Target, the molybdopterin synthase sulfur carrier subunit of Caldisericum exile: MIKVLFFGEVKRILNKDFIEFDFTGSLSALKNELANTFPEVASVLNTCAFAVNKEYKTLNYELKGNEEVAIIPPVGGG

Starting antibody Fv: VH: EVQLQQPGPVLVKPGASVRMSCKASGYSITNSWMNWVKQSHGKSLEWIGIIIHRLRLVKYNQKFKGKATLTVDTSSSTAYMELNSLTSEDSAVYYCTRQDFNIYTITGMDYWGQGTSVTVSS VL: DVVLTQTPLSLPVNIGDQASISCKSTKSLLFRNGEYLLDWYLQKPGQSPQLLIYLASKRASGVPDRFSGSGSGTDFTLKISRVEAEDLGVYYCFQSMYPRTFGSGTKLEIK

Here is the predicted structure of the unmutated complex.
Amino acid sequence: MIKVLFFGEVKRILNKDFIEFDFTGSLSALKNELANTFPEVASVLNTCAFAVNKEYKTLNYELKGNEEVAIIPPVGGG
Amino acid sequence: EVQLQQPGPVLVKPGASVRMSCKASGYSITNSWMNWVKQSHGKSLEWIGIIIHRLRLVKYNQKFKGKATLTVDTSSSTAYMELNSLTSEDSAVYYCTRQDFNIYTITGMDYWGQGTSVTVSS
Amino acid sequence: DVVLTQTPLSLPVNIGDQASISCKSTKSLLFRNGEYLLDWYLQKPGQSPQLLIYLASKRASGVPDRFSGSGSGTDFTLKISRVEAEDLGVYYCFQSMYPRTFGSGTKLEIK
């Protein structure tokens, strides 16, 4: 069971703070599933950083279960 | 063979609730998305909502929020839709339809139930 | 909300004719990698809808090659190269880029 937290433009578009579900795989696989589930944020997701338990990770990171994933869009500035 | 089995016609009174089933066979109900669609007599199709059981997520058409409730029972491989506070405007055929997906792609609604006709009469 | 406007609303044809149905969206349906989240469905008289085309141009399994989908952005077309009797019914476009909506429908019928 992972918890996925949404921030900034992703949170605004989805009107949703988080989702929780069972997931196995990389952050790259998680990003793809989120893009398919929420097509409206697919392009914004490509610009987001991903943090696992408050530490930034690359998309190759393999989720271990019971982790918190923060999806952090870039700070507004153009 | 993928099949979605829906019950036959139902007659209900105004103000009542109805819960209709959609029994899935030939695939795992947890590995796909289930949409519900309304068709009023002789009219266009309206999307009611989608339940994505694996993500514990339900999305509703704004028109049907508070009217429709979507659930899935994995042990019986059955999706359900409940409509509350029925009026004559709810008289329609209601379809369940599967949307298959690969984690890397989206497909269309490839299998449809035969529809449940709901008639609301006083 | 995204509105899908289909034209024509009724399309009378003879068997063997080519048919063309337009679907116009109020917003771009571009998803990613050049794919558009636009489907086409056929509802034959007395039947449930059936999927014809997904991702704007991909034929669903078992759909004859006389059906083709095309378009981009906000403008999409379904073509039937030679209409057969089994093709008669109502055609709907459907988008899933945004909160899902169906088009108004196009009835393909005999002249």
């Amino acid at each position: 069971m992972i918890k996925v937290l949404f921030f900034g433009e992703v949170k605004r578009i989805l009107n949703k703070d988080f989702i929780e579900f069972d997931f196995t795989g990389s952050l790259s696989a998680l990003k793809n599933e989120l893009a398919n589930t929420f097509p409206e944020v697919a392009s914004v997701l490509n610009t987001c950083a991903f943090a696992v338990n408050k530490e930034y990770k690359t998309l190759n990171y393999e989720l271990k279960g019971n982790e918190e994933v923060a999806i952090i869009p870039p700070v507004g500035g153009g | 063979e993928v099949q979605l089995q829906q019950p036959g016609p139902v007659l209900v009174k105004p103000g009542a609730s109805v819960r209709m089933s959609c029994k899935a066979s030939g695939y795992s109900i947890t590995n796909s998305w289930m949409n519900w669609v309304k068709q009023s007599h002789g009219k266009s199709l309206e999307w009611i909502g989608i339940i994505i059981h694996r993500l514990r997520l339900v999305k509703y058409n704004q028109k049907f929020k508070g009217k429709a409730t979507l659930t899935v029972d994995t042990s019986s491989s059955t999706a359900y839709m409940e409509l509350n506070s029925l009026t004559s405007e709810d008289s329609a055929v209601y379809y369940c339809t599967r949307q298959d997906f690969n984690i890397y792609t989206i497909t269309g609604m490839d299998y449809w139930g035969q529809g449940t006709s709901v008639t609301v009469s006083s | 909300d995204v509105v899908l406007t289909q034209t024509p609303l009724s399309l009378p044809v003879n068997i063997g004719d080519q048919a063309s149905i337009s679907c116009k969206s109020t917003k771009s349906l571009l998803f990613r990698n050049g794919e558009y989240l636009l489907d086409w469905y056929l509802q034959k008289p007395g039947q449930s809808p059936q999927l014809l085309i997904y991702l704007a141009s991909k034929r669903a399994s078992g759909v004859p090659d006389r059906f083709s989908g095309s378009g981009s952005g906000t403008d999409f077309t379904l073509k039937i190269s030679r209409v057969e009797a089994e093709d008669l019914g109502v055609y709907y476009c459907f988008q899933s880029m945004y909160p899902r909506t169906f088009g108004s429908g196009t009835k393909l019928e005999i002249k």

The site centred on a helical stretch from N32 to S43, beside a strand bearing F21. Target residues have no prefix; H: and L: mark the antibody's heavy and light chains, each numbered sequentially. Initially, CDR-H2 covered F21, T37 and F38, with H:R54 salt-bridged to E33. CDR-H3 met N36, and the light chain lay over P39. All structures, and the effect of every swap, came from prediction rather than measurement.

H:R56Y/L57E/N102W/Y104F was predicted to reduce affinity sharply relative to the starting design, the first parent. H:R56 had touched M1 and H:L57 had rested against F38, while the CDR-H3 pair only grazed the helix. The mutant could not be placed reliably, so burying a charge against F38 is just one possible cause.

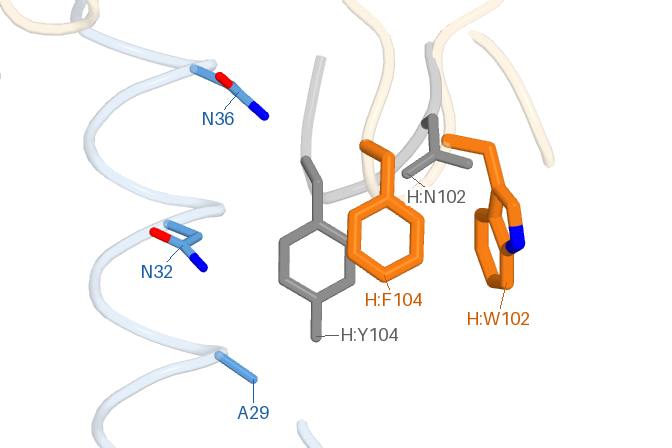
H:N102W/Y104F overlaid on the parent's pose near N32 and N36, with old side chains gray, new ones orange and target residues blue. These views use one predicted model apiece and draw its polar contacts as dashes; the text counts only contacts that most of the models share.

For predicted binding, L:F31H/M97K was highly detrimental. Both original residues had lain against P39, with L:F31 also covering A35 and A42. Polar replacements may have cost hydrophobic contact in this parent, but no dependable pose emerged.

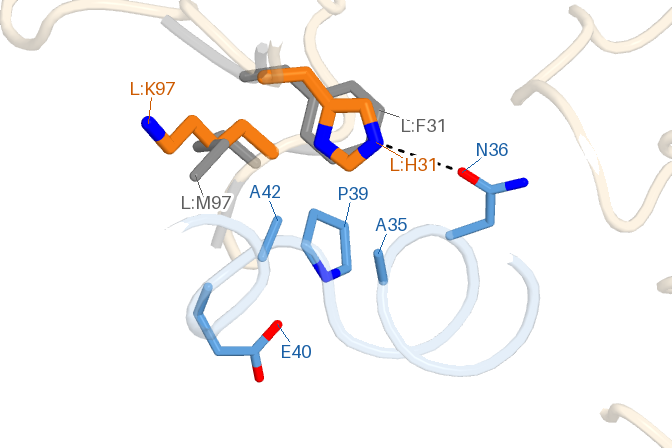
L:F31H/M97K beside A35, P39 and A42.

With H:L55Y/I106V, the modelled interaction was reinforced, and this mutant became the parent. Leucine in CDR-H2 had touched F21 and T37; tyrosine added I19, E33 and F38 and hydrogen-bonded to E33 and T37. A ring with a polar tip plausibly suited this partly greasy, partly polar surface, though the swap was not tested alone. H:V106 stayed against N36, while H:R56 and H:K59 lost their contacts.

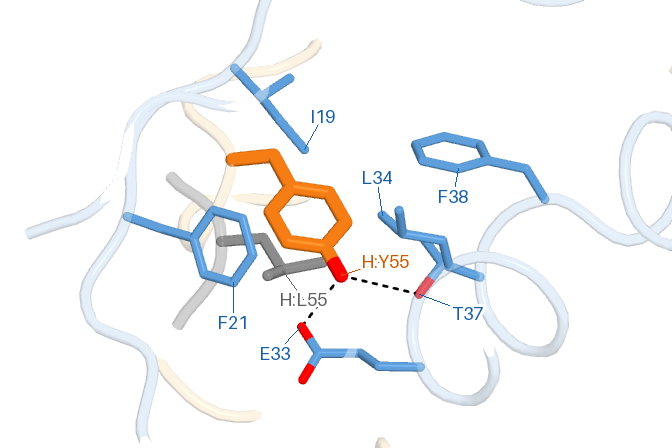
H:L55Y among I19, F21, E33, T37 and F38.

What H:Y55I/I103P did to predicted binding was weaken it. Isoleucine retained only F21 and F38, giving up the tyrosine's hydrogen bonds. In CDR-H3, proline kept the backbone bond to N36 but lost the one to N32 and the contact with E33. Either swap could have contributed.

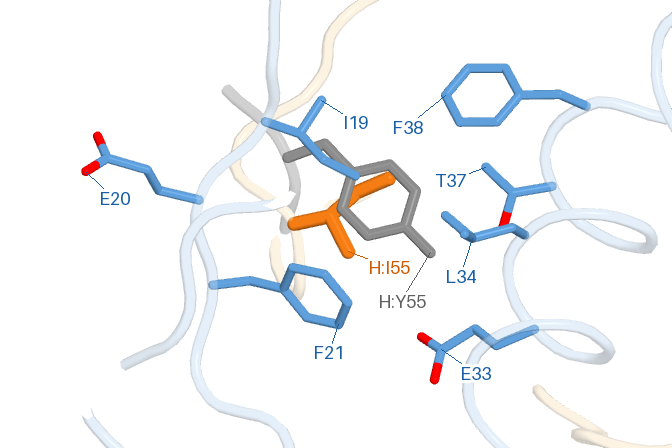
H:Y55I facing F21, E33, T37 and F38.

Carrying H:L57F/T105I, the antibody was expected to be a stronger binder, and both swaps were kept. H:F57 touched F38, whereas leucine had also reached K16. H:I105 made no lasting contact where threonine had brushed N36. Aromatic packing may have helped, but the contacts did not explain the gain.

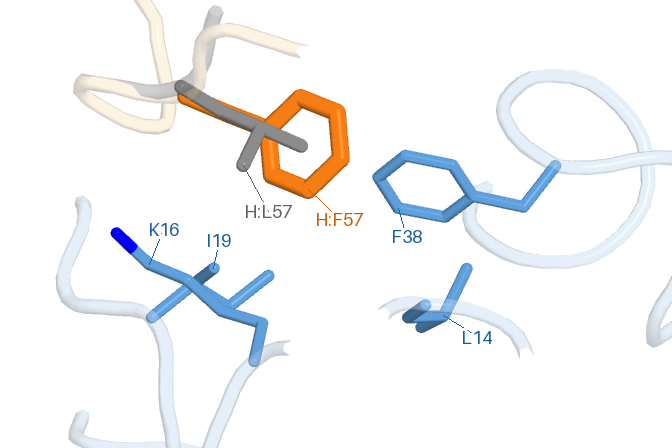
H:L57F near K16 and F38.

H:Y55I with L:R32W was predicted to lower affinity greatly. The swaps removed the side chains that hydrogen-bonded to E33 and T37 (H:Y55) and to N32 and N36 (L:R32). Losing polar anchors on both chains could account for this, although the resulting pose was too uncertain to read.

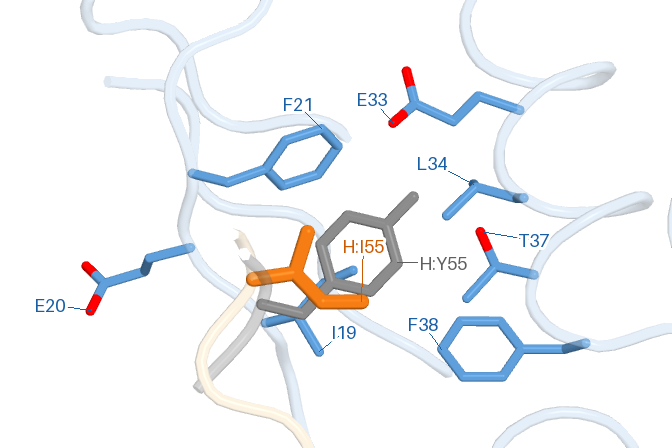
H:Y55I near I19, F21, E33 and T37.

For modelled binding, H:Y55F/F57L was detrimental. H:F55 preserved most of the tyrosine's packing but could not hydrogen-bond to E33 or T37. H:L57 touched K16 and F38, and CDR-H3 gained contacts with N36 and E33. This suggested that the hydroxyl mattered, though the accompanying reversion to leucine might also have been responsible.

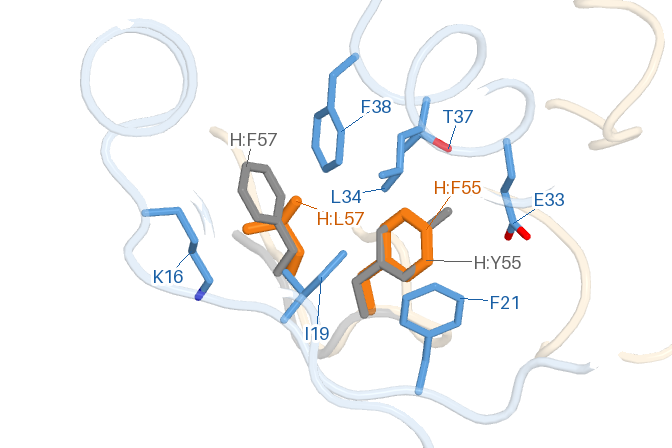
H:Y55F/F57L against K16, F21, E33, T37 and F38.

Through H:I103T/Y104N, the computed interaction was strengthened, giving a new parent. H:T103 made the same backbone hydrogen bonds to N32 and N36 as isoleucine, and H:N104, like the tyrosine, only skimmed the helix. Smaller polar residues may have suited this asparagine-rich face, but the contacts hardly changed.

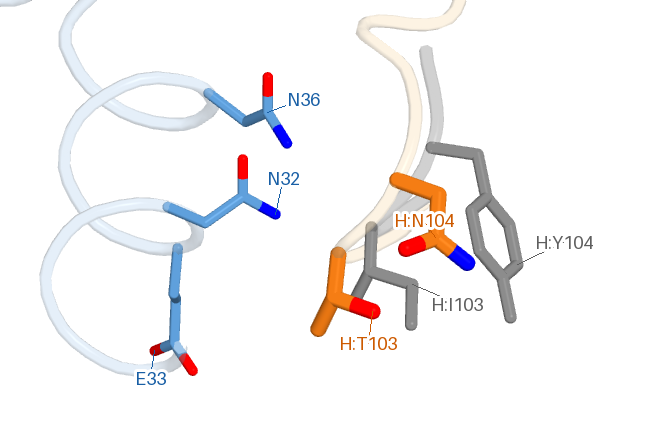
H:I103T/Y104N beside N32, E33 and N36.

L:R32D/S96T weakened predicted binding considerably. Arginine had hydrogen-bonded to N32 and N36; the shorter, negative aspartate instead met A42 and bonded to N46. L:T96 remained marginal at P39, as serine had been. L:F31 and L:M97 gained contacts, but H:T103 lost its bond to N32 and H:V106 left N36, suggesting a shifted grip on the helix.

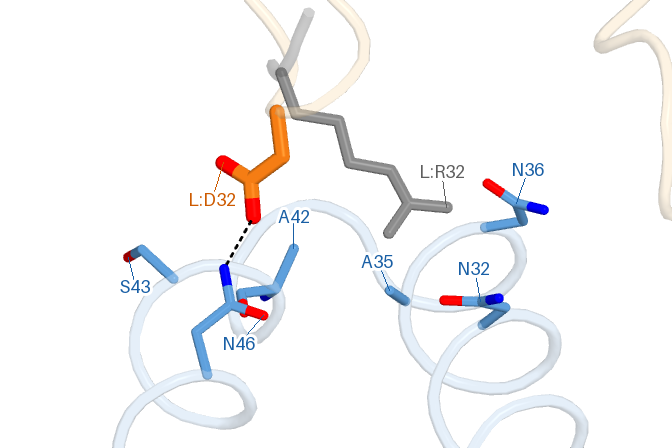
L:R32D near N32, N36, A42 and N46.

Bearing H:W33L/G108P and L:F31H/M97K, the mutant was predicted to bind more tightly and became the parent. L:H31 gave up A35 and A42 but kept P39 and hydrogen-bonded to N36, a bond L:R32 relinquished. L:K97 and H:L33 loosened their predecessors' contacts with P39 and T37, respectively, while H:I52 gained F38. H:P108, like glycine, made no stable contact but may have stiffened CDR-H3. The same light-chain pair had fared badly earlier, so its effect apparently depended on the surrounding sequence.

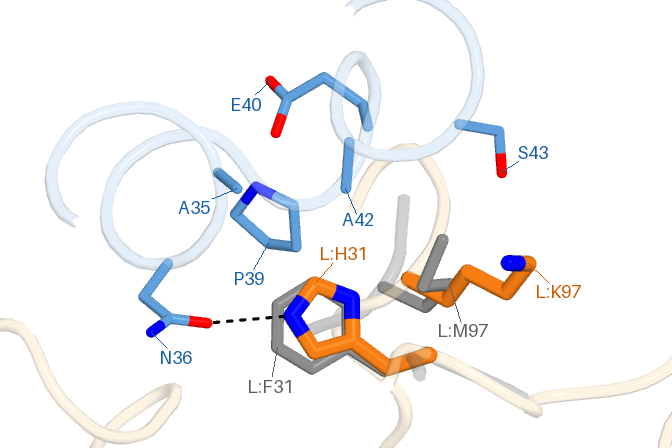
L:F31H/M97K beside N36, P39, E40 and S43.

H:I52L/Y55W/F57I/N104V was predicted to cut affinity steeply. H:W55 covered the tyrosine's patch plus L34, but lacked its hydrogen bonds. H:I57 traded L14 for I19, H:L52 stayed on F38, and H:V104 gained a backbone bond to N36. Broad packing apparently could not replace the polar fit, though no swap was isolated.

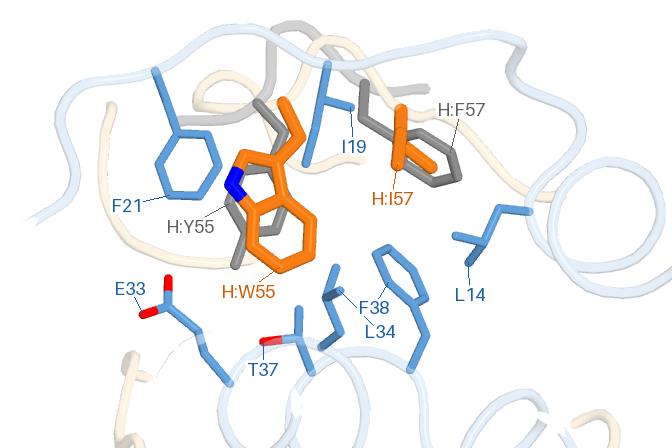
H:Y55W/F57I among L14, I19, F21, E33 and F38.

For computed binding, H:Y55K/F57I/N104Y with L:L37W was very harmful. The swaps removed both CDR-H2 rings from F38 and added bulk near N36 and P39. Lysine probably made a poor substitute on the hydrophobic patch, but there was no trustworthy pose to confirm it.

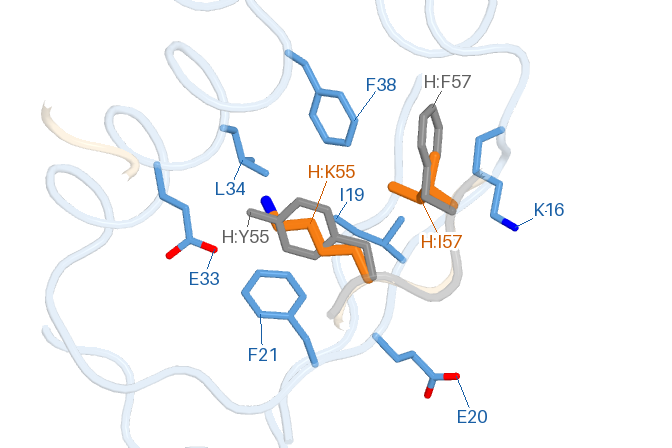
H:Y55K/F57I overlaid on the parent's pose near I19, F21, E33 and F38.

With H:Y55V/N104I, the predicted interaction was severely undermined. Valine reached only I19 and F21, abandoning E33, T37 and F38, and H:I52 also lost F38. The side chain seemed too short to span the patch, and a new backbone bond from H:I104 to N36 did not compensate.

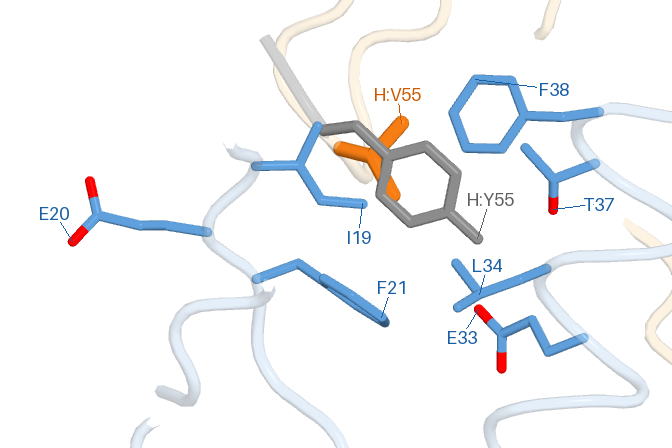
H:Y55V facing I19, F21, T37 and F38.

H:F101L/T103P left modelled binding about as it was, and the parent was retained. Leucine lost the phenylalanine's contact with E33, while proline kept the threonine's E33 contact and backbone bond to N36. H:N104 gained a backbone bond to N36 as H:Y55 lost its bond to T37. These CDR-H3 side chains thus appeared replaceable.

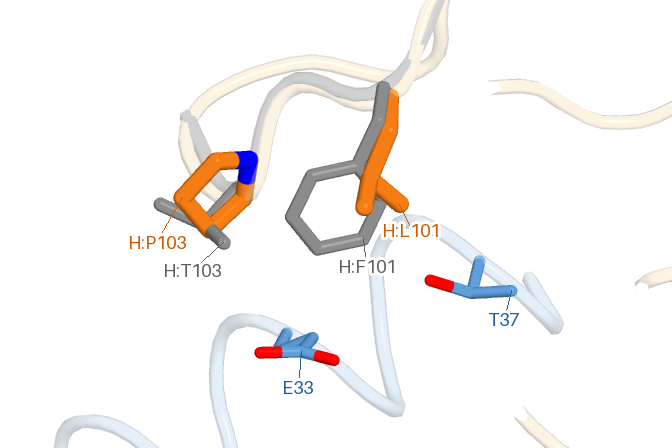
H:F101L/T103P near E33 and T37.

Carrying H:I52V/Y55I/F101L/I105V, the antibody was expected to be a far weaker binder. H:I55 touched I19, F21 and F38 without hydrogen bonding, and H:V52 moved from F38 to T37. H:L101 only grazed E33, and H:V105 remained peripheral. Since H:F101L had been tolerated in another pairing, the CDR-H2 swaps were the likelier cause.

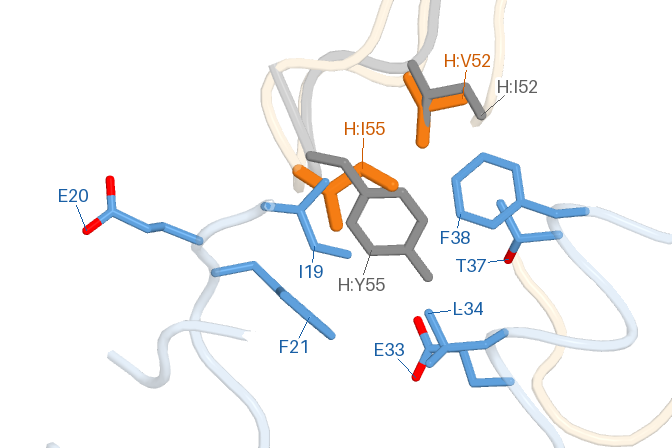
H:I52V/Y55I near F21, T37 and F38.

The best design combined H:W33L/L55Y/L57F/I103T/Y104N/T105I/I106V/G108P with L:F31H/M97K. Its interface was confidently modelled, and its predicted binding far exceeded that of the start.

Final sequence: VH: EVQLQQPGPVLVKPGASVRMSCKASGYSITNSLMNWVKQSHGKSLEWIGIIIHRYRFVKYNQKFKGKATLTVDTSSSTAYMELNSLTSEDSAVYYCTRQDFNTNIVTPMDYWGQGTSVTVSS VL: DVVLTQTPLSLPVNIGDQASISCKSTKSLLHRNGEYLLDWYLQKPGQSPQLLIYLASKRASGVPDRFSGSGSGTDFTLKISRVEAEDLGVYYCFQSKYPRTFGSGTKLEIK

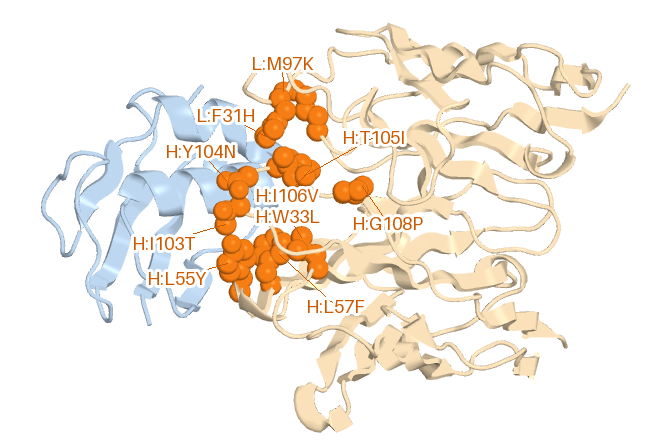
The final complex, with the target pale blue, the antibody pale orange and changed side chains as orange spheres.

Above all, the predictions favored tyrosine at H:55, its ring against I19, F21 and F38 and its hydroxyl toward E33 and T37. Every mutant replacing it fared worse, although each also carried other swaps. Around it, the preferred design placed hydrophobic H:I52 and aromatic H:F57 on F38, with H:R54 and H:K59 salt-bridged to E33 and E40; those two charges were never varied.

Along the helix, the predictions favored CDR-H3 backbone bonding to N36, with threonine or proline tolerated at H:103 and small, polar asparagine at H:104. Hydrogen-bonding L:H31 and L:R32 served N36 and N32, while aliphatic H:V106 and L:L37 covered P39. The modelled outcomes argued against aliphatic, charged or hydroxyl-free aromatic residues at H:55, against aspartate or tryptophan at L:32, and against assuming that a swap behaves alike in every parent.